# Nanobody mutations against a housefly glutathione S-transferase

The target is the C-terminal domain of glutathione S-transferase 3 from *Musca domestica*.

Target sequence: CPKKRALINQRLYFDMGTLWKSYADYTYPQFRENKPADPELFKKFESALEFLNIFLSQSKYAAGQTMTLADLAILASVSTFDVVQMDLSKYEHILRWYNMLKDTAPGAAENWAGCLEMKKYF

Starting nanobody, numbered sequentially along the chain: QVQLVESGGGLVRTGGSLRLSCAASGSTYRFWITKWYRQAPGLQREWIATIFVFGDASYASSVEGRFTGSRENEETVYLYLNNLEPEDTAVYYCEVSSFSPPQSYWGQGTQVTVSS

Predicted complex (target, then binder):
Amino acid sequence: CPKKRALINQRLYFDMGTLWKSYADYTYPQFRENKPADPELFKKFESALEFLNIFLSQSKYAAGQTMTLADLAILASVSTFDVVQMDLSKYEHILRWYNMLKDTAPGAAENWAGCLEMKKYF
Amino acid sequence: QVQLVESGGGLVRTGGSLRLSCAASGSTYRFWITKWYRQAPGLQREWIATIFVFGDASYASSVEGRFTGSRENEETVYLYLNNLEPEDTAVYYCEVSSFSPPQSYWGQGTQVTVSS
Repeated sequence: CPKKRALINQRLYFDMGTLWKSYADYTYPQFRENKPADPELFKKFESALEFLNIFLSQSKYAAGQTMTLADLAILASVSTFDVVQMDLSKYEHILRWYNMLKDTAPGAAENWAGCLEMKKYF
Repeated sequence: QVQLVESGGGLVRTGGSLRLSCAASGSTYRFWITKWYRQAPGLQREWIATIFVFGDASYASSVEGRFTGSRENEETVYLYLNNLEPEDTAVYYCEVSSFSPPQSYWGQGTQVTVSS
């Protein structure tokens, strides 16, 4: 369906260009350039999470009522945020969606194995 | 209130090794980025190492190849000091930052003294 495919593509662009980018913009100067945390970049990251929360308030999955590649891509991003202990408590629709998928989505075991390996070093 | 405790300092002869640790006390807070600094008497504090949550580390040129940082677990980071020289004599400090909310905390320091 063209409308469904367009929504999936939009969510993939959102993941790369807004959600992950805001996380990377906030974190990479800290570990690549040894710079202090930038509160304005953190606010941009929070805004990206707000957008994701709105999307998930409007449908069961990231791009509608069925799981798609958009869910898998965004799940990888959100799993990284979980590992670094981002406070997700105020994003109830992200939490609902994340808890539903983190143990059951295709590739979830591999995604969690990677995240858990990093947790050994916290 | 989060308390950081550096430990592992001491007196060592030139060429010796020490392992410093930076540990959080009484906190559920996990380290996002840990930085090590040192300050010799009468000198300014010098950045020497950064250890990142995912295991990457970077070092000042003055210690690269001799010092190695590693994350032991969620609340402890080590700094291994090898091939120590008298010029490495200083109080060593860790600074830890959290991811959410973004805040920084400092320890009280641990003394390293390298004798000839």

All structures here are predicted, and each mutation's effect is inferred from those predictions rather than measured.

## CDR3 position 99 and accompanying mutations

What does F99->V do to the starting design, our first reference? It is computed to be unfavorable. The binder's F99 lies against target Y23, Y26, T27, F45, V84 and M86, a largely aromatic, nonpolar pocket. Valine is probably too small to span it, although the mutant's placement is too uncertain to show this.

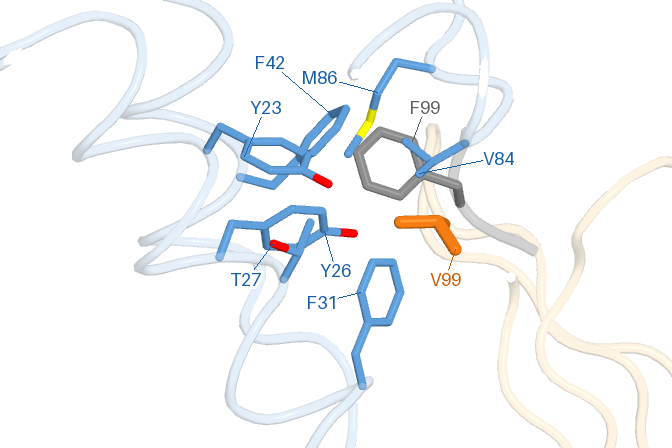
F99->V near target Y23, Y26, V84 and M86, with the old side chain gray, the new one orange and target residues blue. Dashes in these pictures mark polar contacts in a single prediction; the text follows the consensus of the predictions, so the two can differ.

How does F54->Y + F99->Y fare? The pair is computed to be strongly unfavorable. In the reference, CDR2 residue F54 rests on target V83 and V84, beside the pocket holding F99. Each tyrosine could bring a hydroxyl into nonpolar surroundings, but no reliable pose emerges, and neither mutation can be singled out.

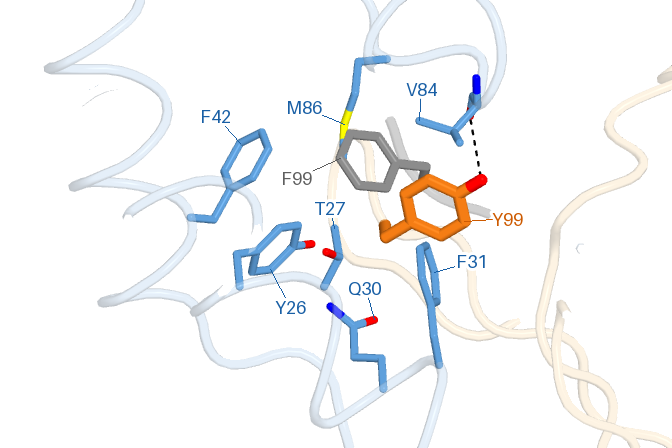
F99->Y with target Y26, T27, F31, F42 and V84.

And F31->V + F99->Q? This mutant, too, is computed to be highly unfavorable, and its docking is unresolved. The binder's F31, in CDR1, has no consistent target contact, so suspicion falls on the polar glutamine replacing the pocket's ring. An effect of valine on CDR1's shape remains possible.

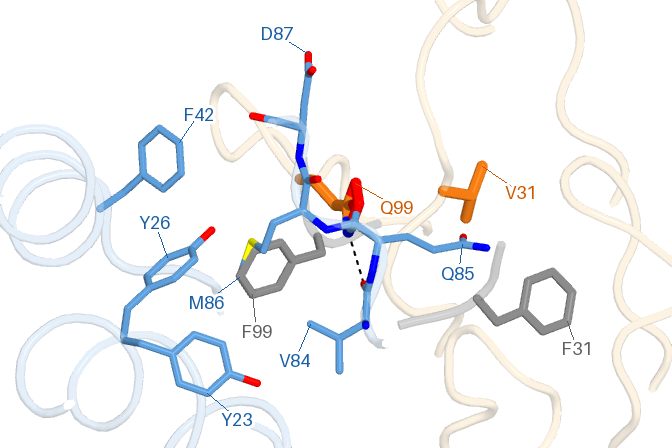
F99->Q and F31->V with target Y23, Y26, V84 and Q85.

What about F99->Q + S100->Q? The combination is computed to be very unfavorable. The binder's S100 touches target M86 and hydrogen-bonds to the backbone of D87. The mutant may lose both this short-range bond and the aromatic packing next door, but it yields no dependable contacts to check.

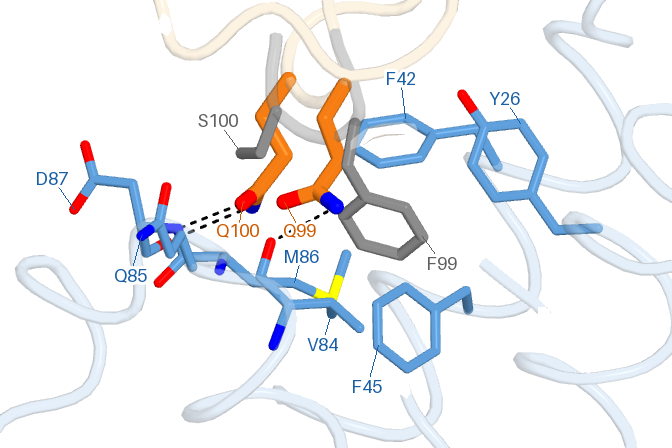
F99->Q and S100->Q with target Y26, F45, M86 and D87.

## Around the target's Q30, N34 and M86

What happens with I33->S? It is computed to be unfavorable. The binder's I33, in CDR1, leans on Q30 in a target helix. Small, polar serine would offer less surface for that packing, though the model cannot place this mutant with confidence.

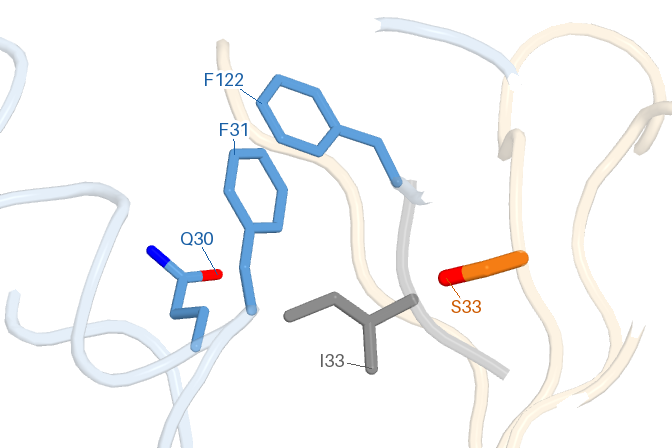
I33->S with target Q30, F31 and F122.

How does I33->Q compare with the reference? This mutation is also computed to be unfavorable, again without a settled pose. Glutamine is long enough to reach target Q30, so the result suggests that position 33 needs nonpolar character as well as size.

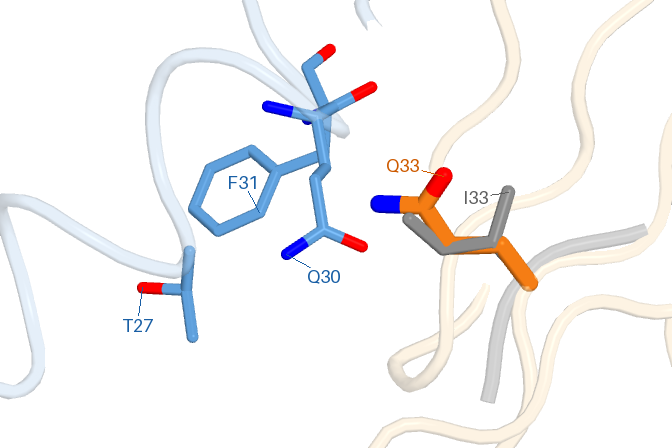
I33->Q, laid onto the reference pose, with target T27, Q30 and F31.

What comes of W32->T + I33->Y? Together they are computed to be unfavorable. The binder's W32 covers target T27 and V84 and hydrogen-bonds to Q30. Threonine cannot supply so broad a surface, and tyrosine may be too bulky beside it. The binding geometry is uncertain, and either mutation could be responsible.

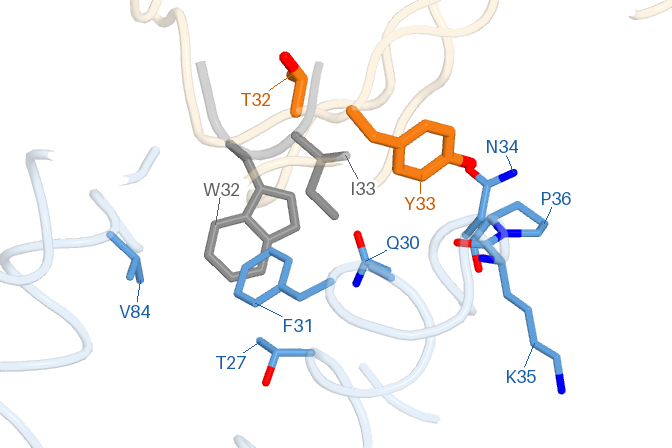
W32->T and I33->Y with target T27, Q30, F31 and V84.

Where does F52->L + S100->R land? It is computed to be strongly unfavorable. In the reference, CDR2 residue F52 meets target F31, ring against ring. Leucine gives up the aromatic face, while arginine may be too long to copy serine's bond to the target's D87 backbone. With no trustworthy pose, both explanations are tentative.

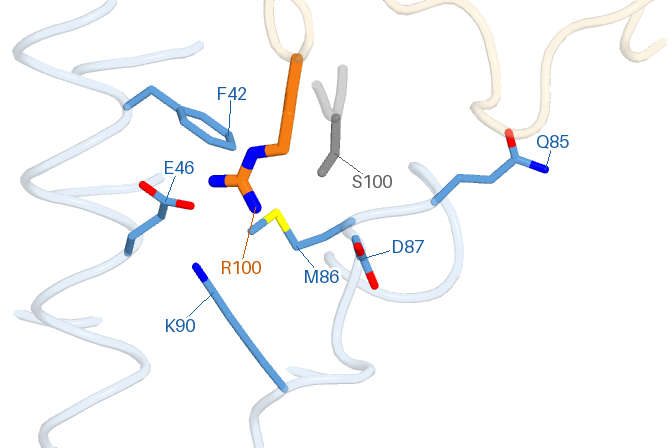
S100->R, laid onto the reference pose, with target E46, M86 and D87.

What is the effect of K35->M? The swap is computed to be unfavorable. The binder's K35 lies against N34 in a target loop. Methionine has a similar shape but no amino group, so this site may prefer a polar tip, although the mutant's own contacts cannot be established.

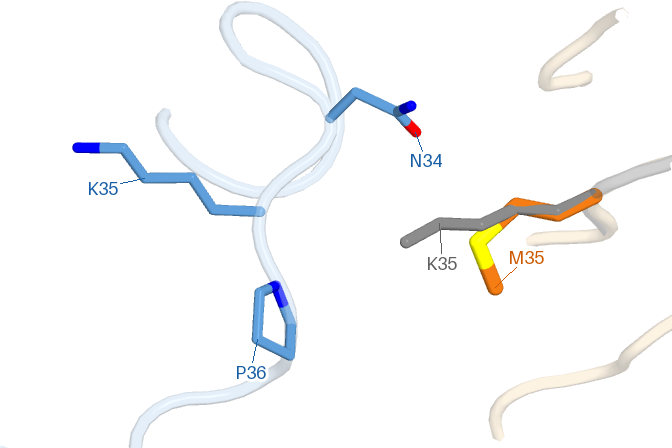
The binder's K35->M, laid onto the reference pose, with target N34, K35 and P36.

And P102->Y? It is computed to be very unfavorable, with no clear docking arrangement. The binder's P102, in CDR3, sits against target F42. Tyrosine is much larger and lacks proline's backbone constraint, so it may crowd the contact or loosen the loop that carries F99.

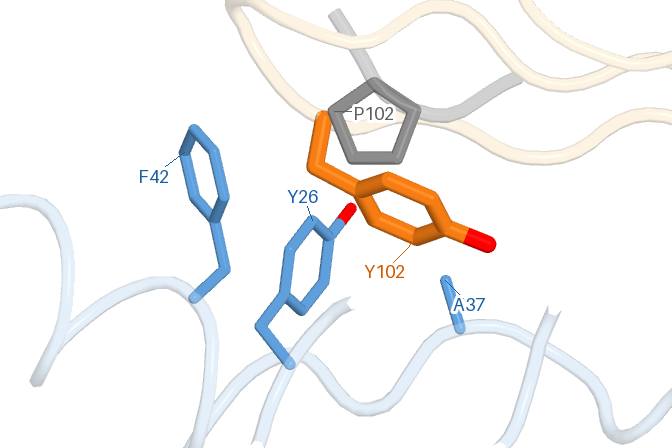
P102->Y with target Y26, A37 and F42.

What does I33->L do? It is computed to be favorable, and the mutant becomes the reference. Leucine keeps the contact with target Q30 and also reaches target F31. Because it branches farther from the backbone than isoleucine, it plausibly puts nonpolar surface closer to that ring.

Nearby contacts rearrange too. The binder's W32 trades its hydrogen bond to target Q30 for packing, its K35 replaces T50 in bonding to target N34, and its S58 bonds to the target's F31 backbone.

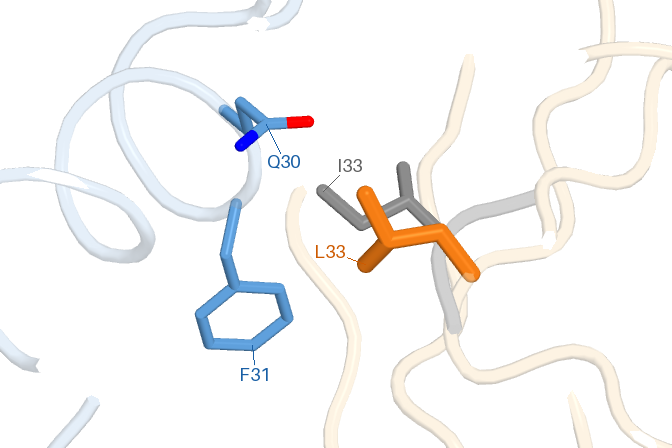
I33->L with target Q30 and F31.

## CDR2, CDR3 and their neighbors

With L33 in place, how does V53->L + S100->K fare? The pair is computed to be highly unfavorable and has no reliable pose. The binder's V53 only grazes target V84, while S100 nestles against M86 and D87. Lysine might seem suited to an aspartate, but serine's bond is to the D87 backbone, where a short side chain probably fits better. Leucine's share of the effect is unknown.

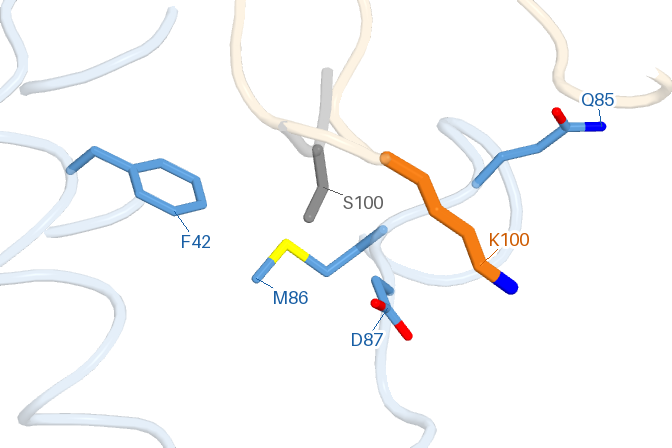
S100->K with target F42, Q85, M86 and D87.

What about F99->Y alone? It is computed to be strongly unfavorable. The mutant's position on the target is uncertain, but the only addition is a hydroxyl. The pocket around target Y23, F45 and M86 apparently lacks either room or a hydrogen-bond partner for it.

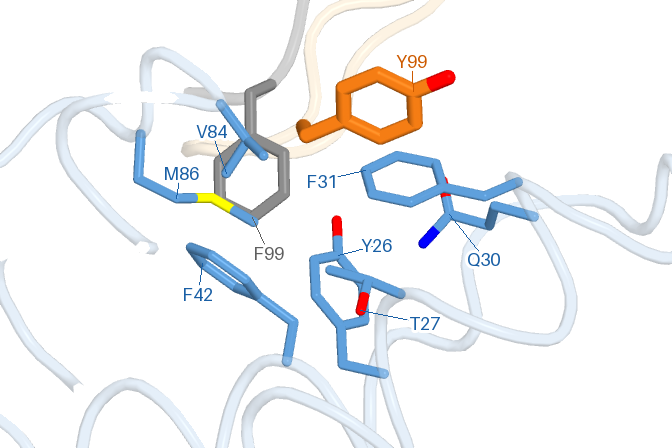
F99->Y with target Y26, T27, F42, V84 and M86.

How does D56->S turn out? This CDR2 mutation is computed to be unfavorable. The binder's D56 only brushes target F31, K120 and Y121, whereas serine settles against Y121 and F122 and forms a backbone-to-backbone hydrogen bond with F122.

The binder's K35 and W47 also gain contacts with the target loop around N34, but its L33 and S58 both lose target F31. That loss may outweigh the gains, though the contacts alone do not settle it.

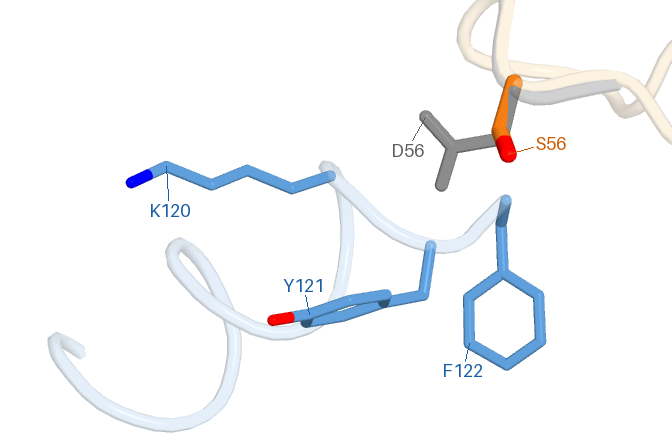
D56->S, with the old binder laid onto the new pose, near target K120, Y121 and F122.

What follows from F99->L? The mutation is computed to be very unfavorable. Leucine keeps target V84 and M86, picks up F31 and makes a backbone hydrogen bond to Y26, but no longer packs against Y23, Y26, T27 or F45.

The binder shifts: its S100 gains target F42, while W32 loses T27 and Q30, and L33 loses Q30. This suggests that the F99 ring both fills the pocket and holds CDR1 in position.

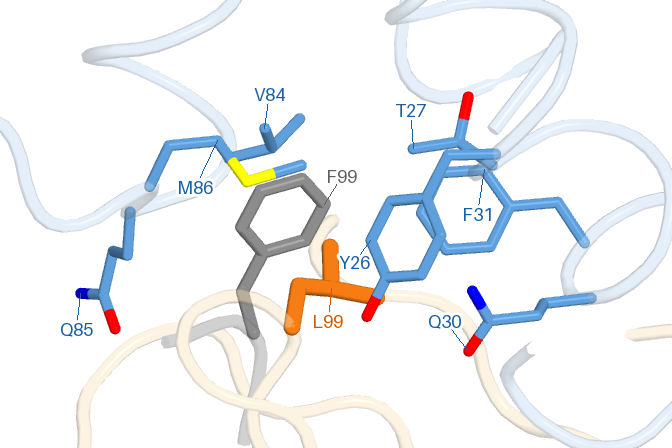
F99->L with target Y26, T27, F31, V84 and M86.

And F54->R + D56->A? The combination is computed to be favorable, so both mutations join L33 in the reference. The binder's F54 contacts target V83, V84, L116 and K119, whereas arginine contacts V83 and F122, perhaps through its long hydrocarbon stem. Where D56 made only glancing contact, alanine rests against target K120 and F122, with a backbone-to-backbone hydrogen bond to F122.

Elsewhere, the binder's F52 gains target Y121, K35 bonds to the Q30 backbone, and F99 makes a backbone bond to Y26, while S58 loses its bond to target F31. Serine at 56 also bonded to F122, so that bond alone is unlikely to explain the gain. Neither mutation can be credited separately.

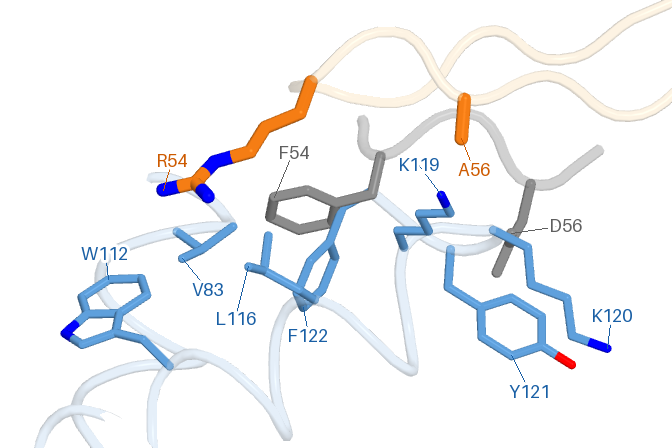
F54->R and D56->A with target V83, K120, Y121 and F122.

What does F31->Q do to this reference? It is computed to be unfavorable. The binder's F31 scarcely reaches target Q85, and the glutamine adds a backbone hydrogen bond to that residue. The contacts do not explain the result; the ring may help shape CDR1.

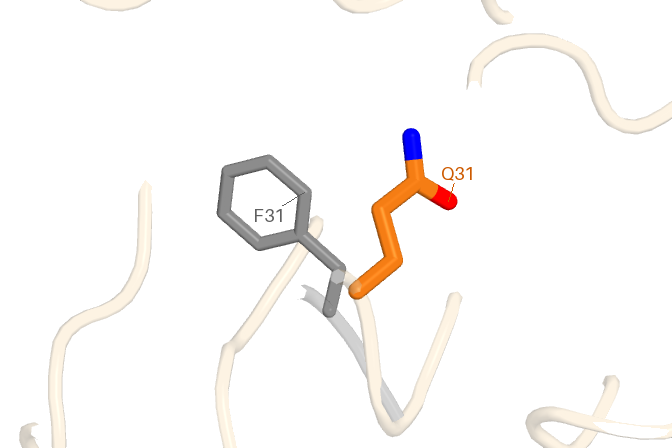
The binder's F31->Q, with no target residue close enough to be drawn.

How does V53->K + F99->I fare? This pair is computed to be strongly unfavorable. The binder's V53 now lies against target Q85 and F122. Lysine keeps Q85, adding a hydrogen bond there and a backbone bond with Y121, but loses F122. Isoleucine retains only target M86 and the backbone bond to Y26.

The binder's W32 leaves target Q30 and V84 and picks up F122, R54 gains Y121, and A56 loses its F122 bond. Poor filling of the pocket would fit the other results at position 99, but lysine may contribute.

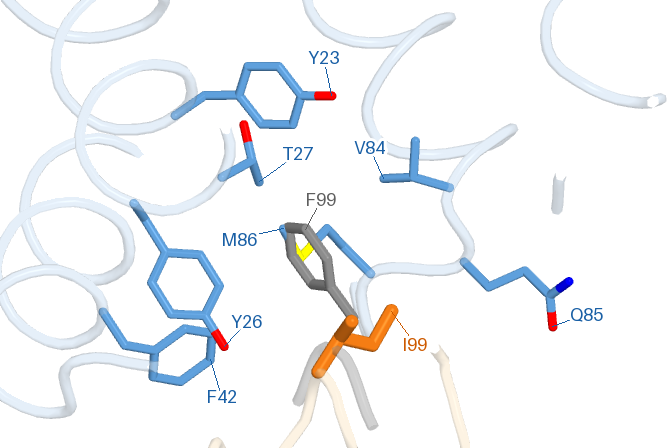
F99->I with target Y23, Y26, F42, V84 and M86.

## The resulting interface

The best design carries I33->L + F54->R + D56->A. It is computed to be far more favorable than the start, with a moderately confident predicted interface.

Final sequence: QVQLVESGGGLVRTGGSLRLSCAASGSTYRFWLTKWYRQAPGLQREWIATIFVRGAASYASSVEGRFTGSRENEETVYLYLNNLEPEDTAVYYCEVSSFSPPQSYWGQGTQVTVSS

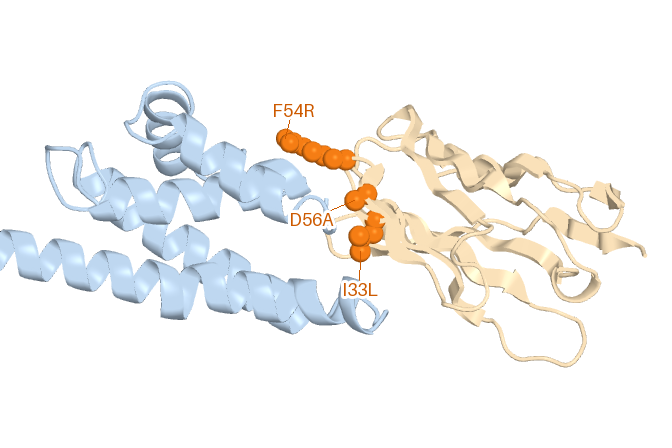
The final complex, with the target pale blue, the binder pale orange and side chains that differ from the start as orange spheres.

What does this target want from a binder? Above all, the predictions favor phenylalanine at binder position 99, in the pocket formed by target Y23, Y26, T27, F42, F45, V84 and M86. Beside it they favor P102 against target F42 and, more tentatively, a small S100 near M86 and D87.

In CDR1 they favor nonpolar L33 against target Q30 and F31, the amino group of K35 toward target Q30 and N34, and keeping the binder's F31. In CDR2 they favor R54 and small, uncharged A56 as a pair beside target F122. The binder's aromatic W32 and F52 also carry modelled contacts, but were changed only alongside other residues.

The predictions argue against aliphatic or polar replacements for F99, even tyrosine, and against polar residues at 33, bulk at 102 and probably long side chains at 100. They also discourage trading nonpolar packing for extra hydrogen bonds.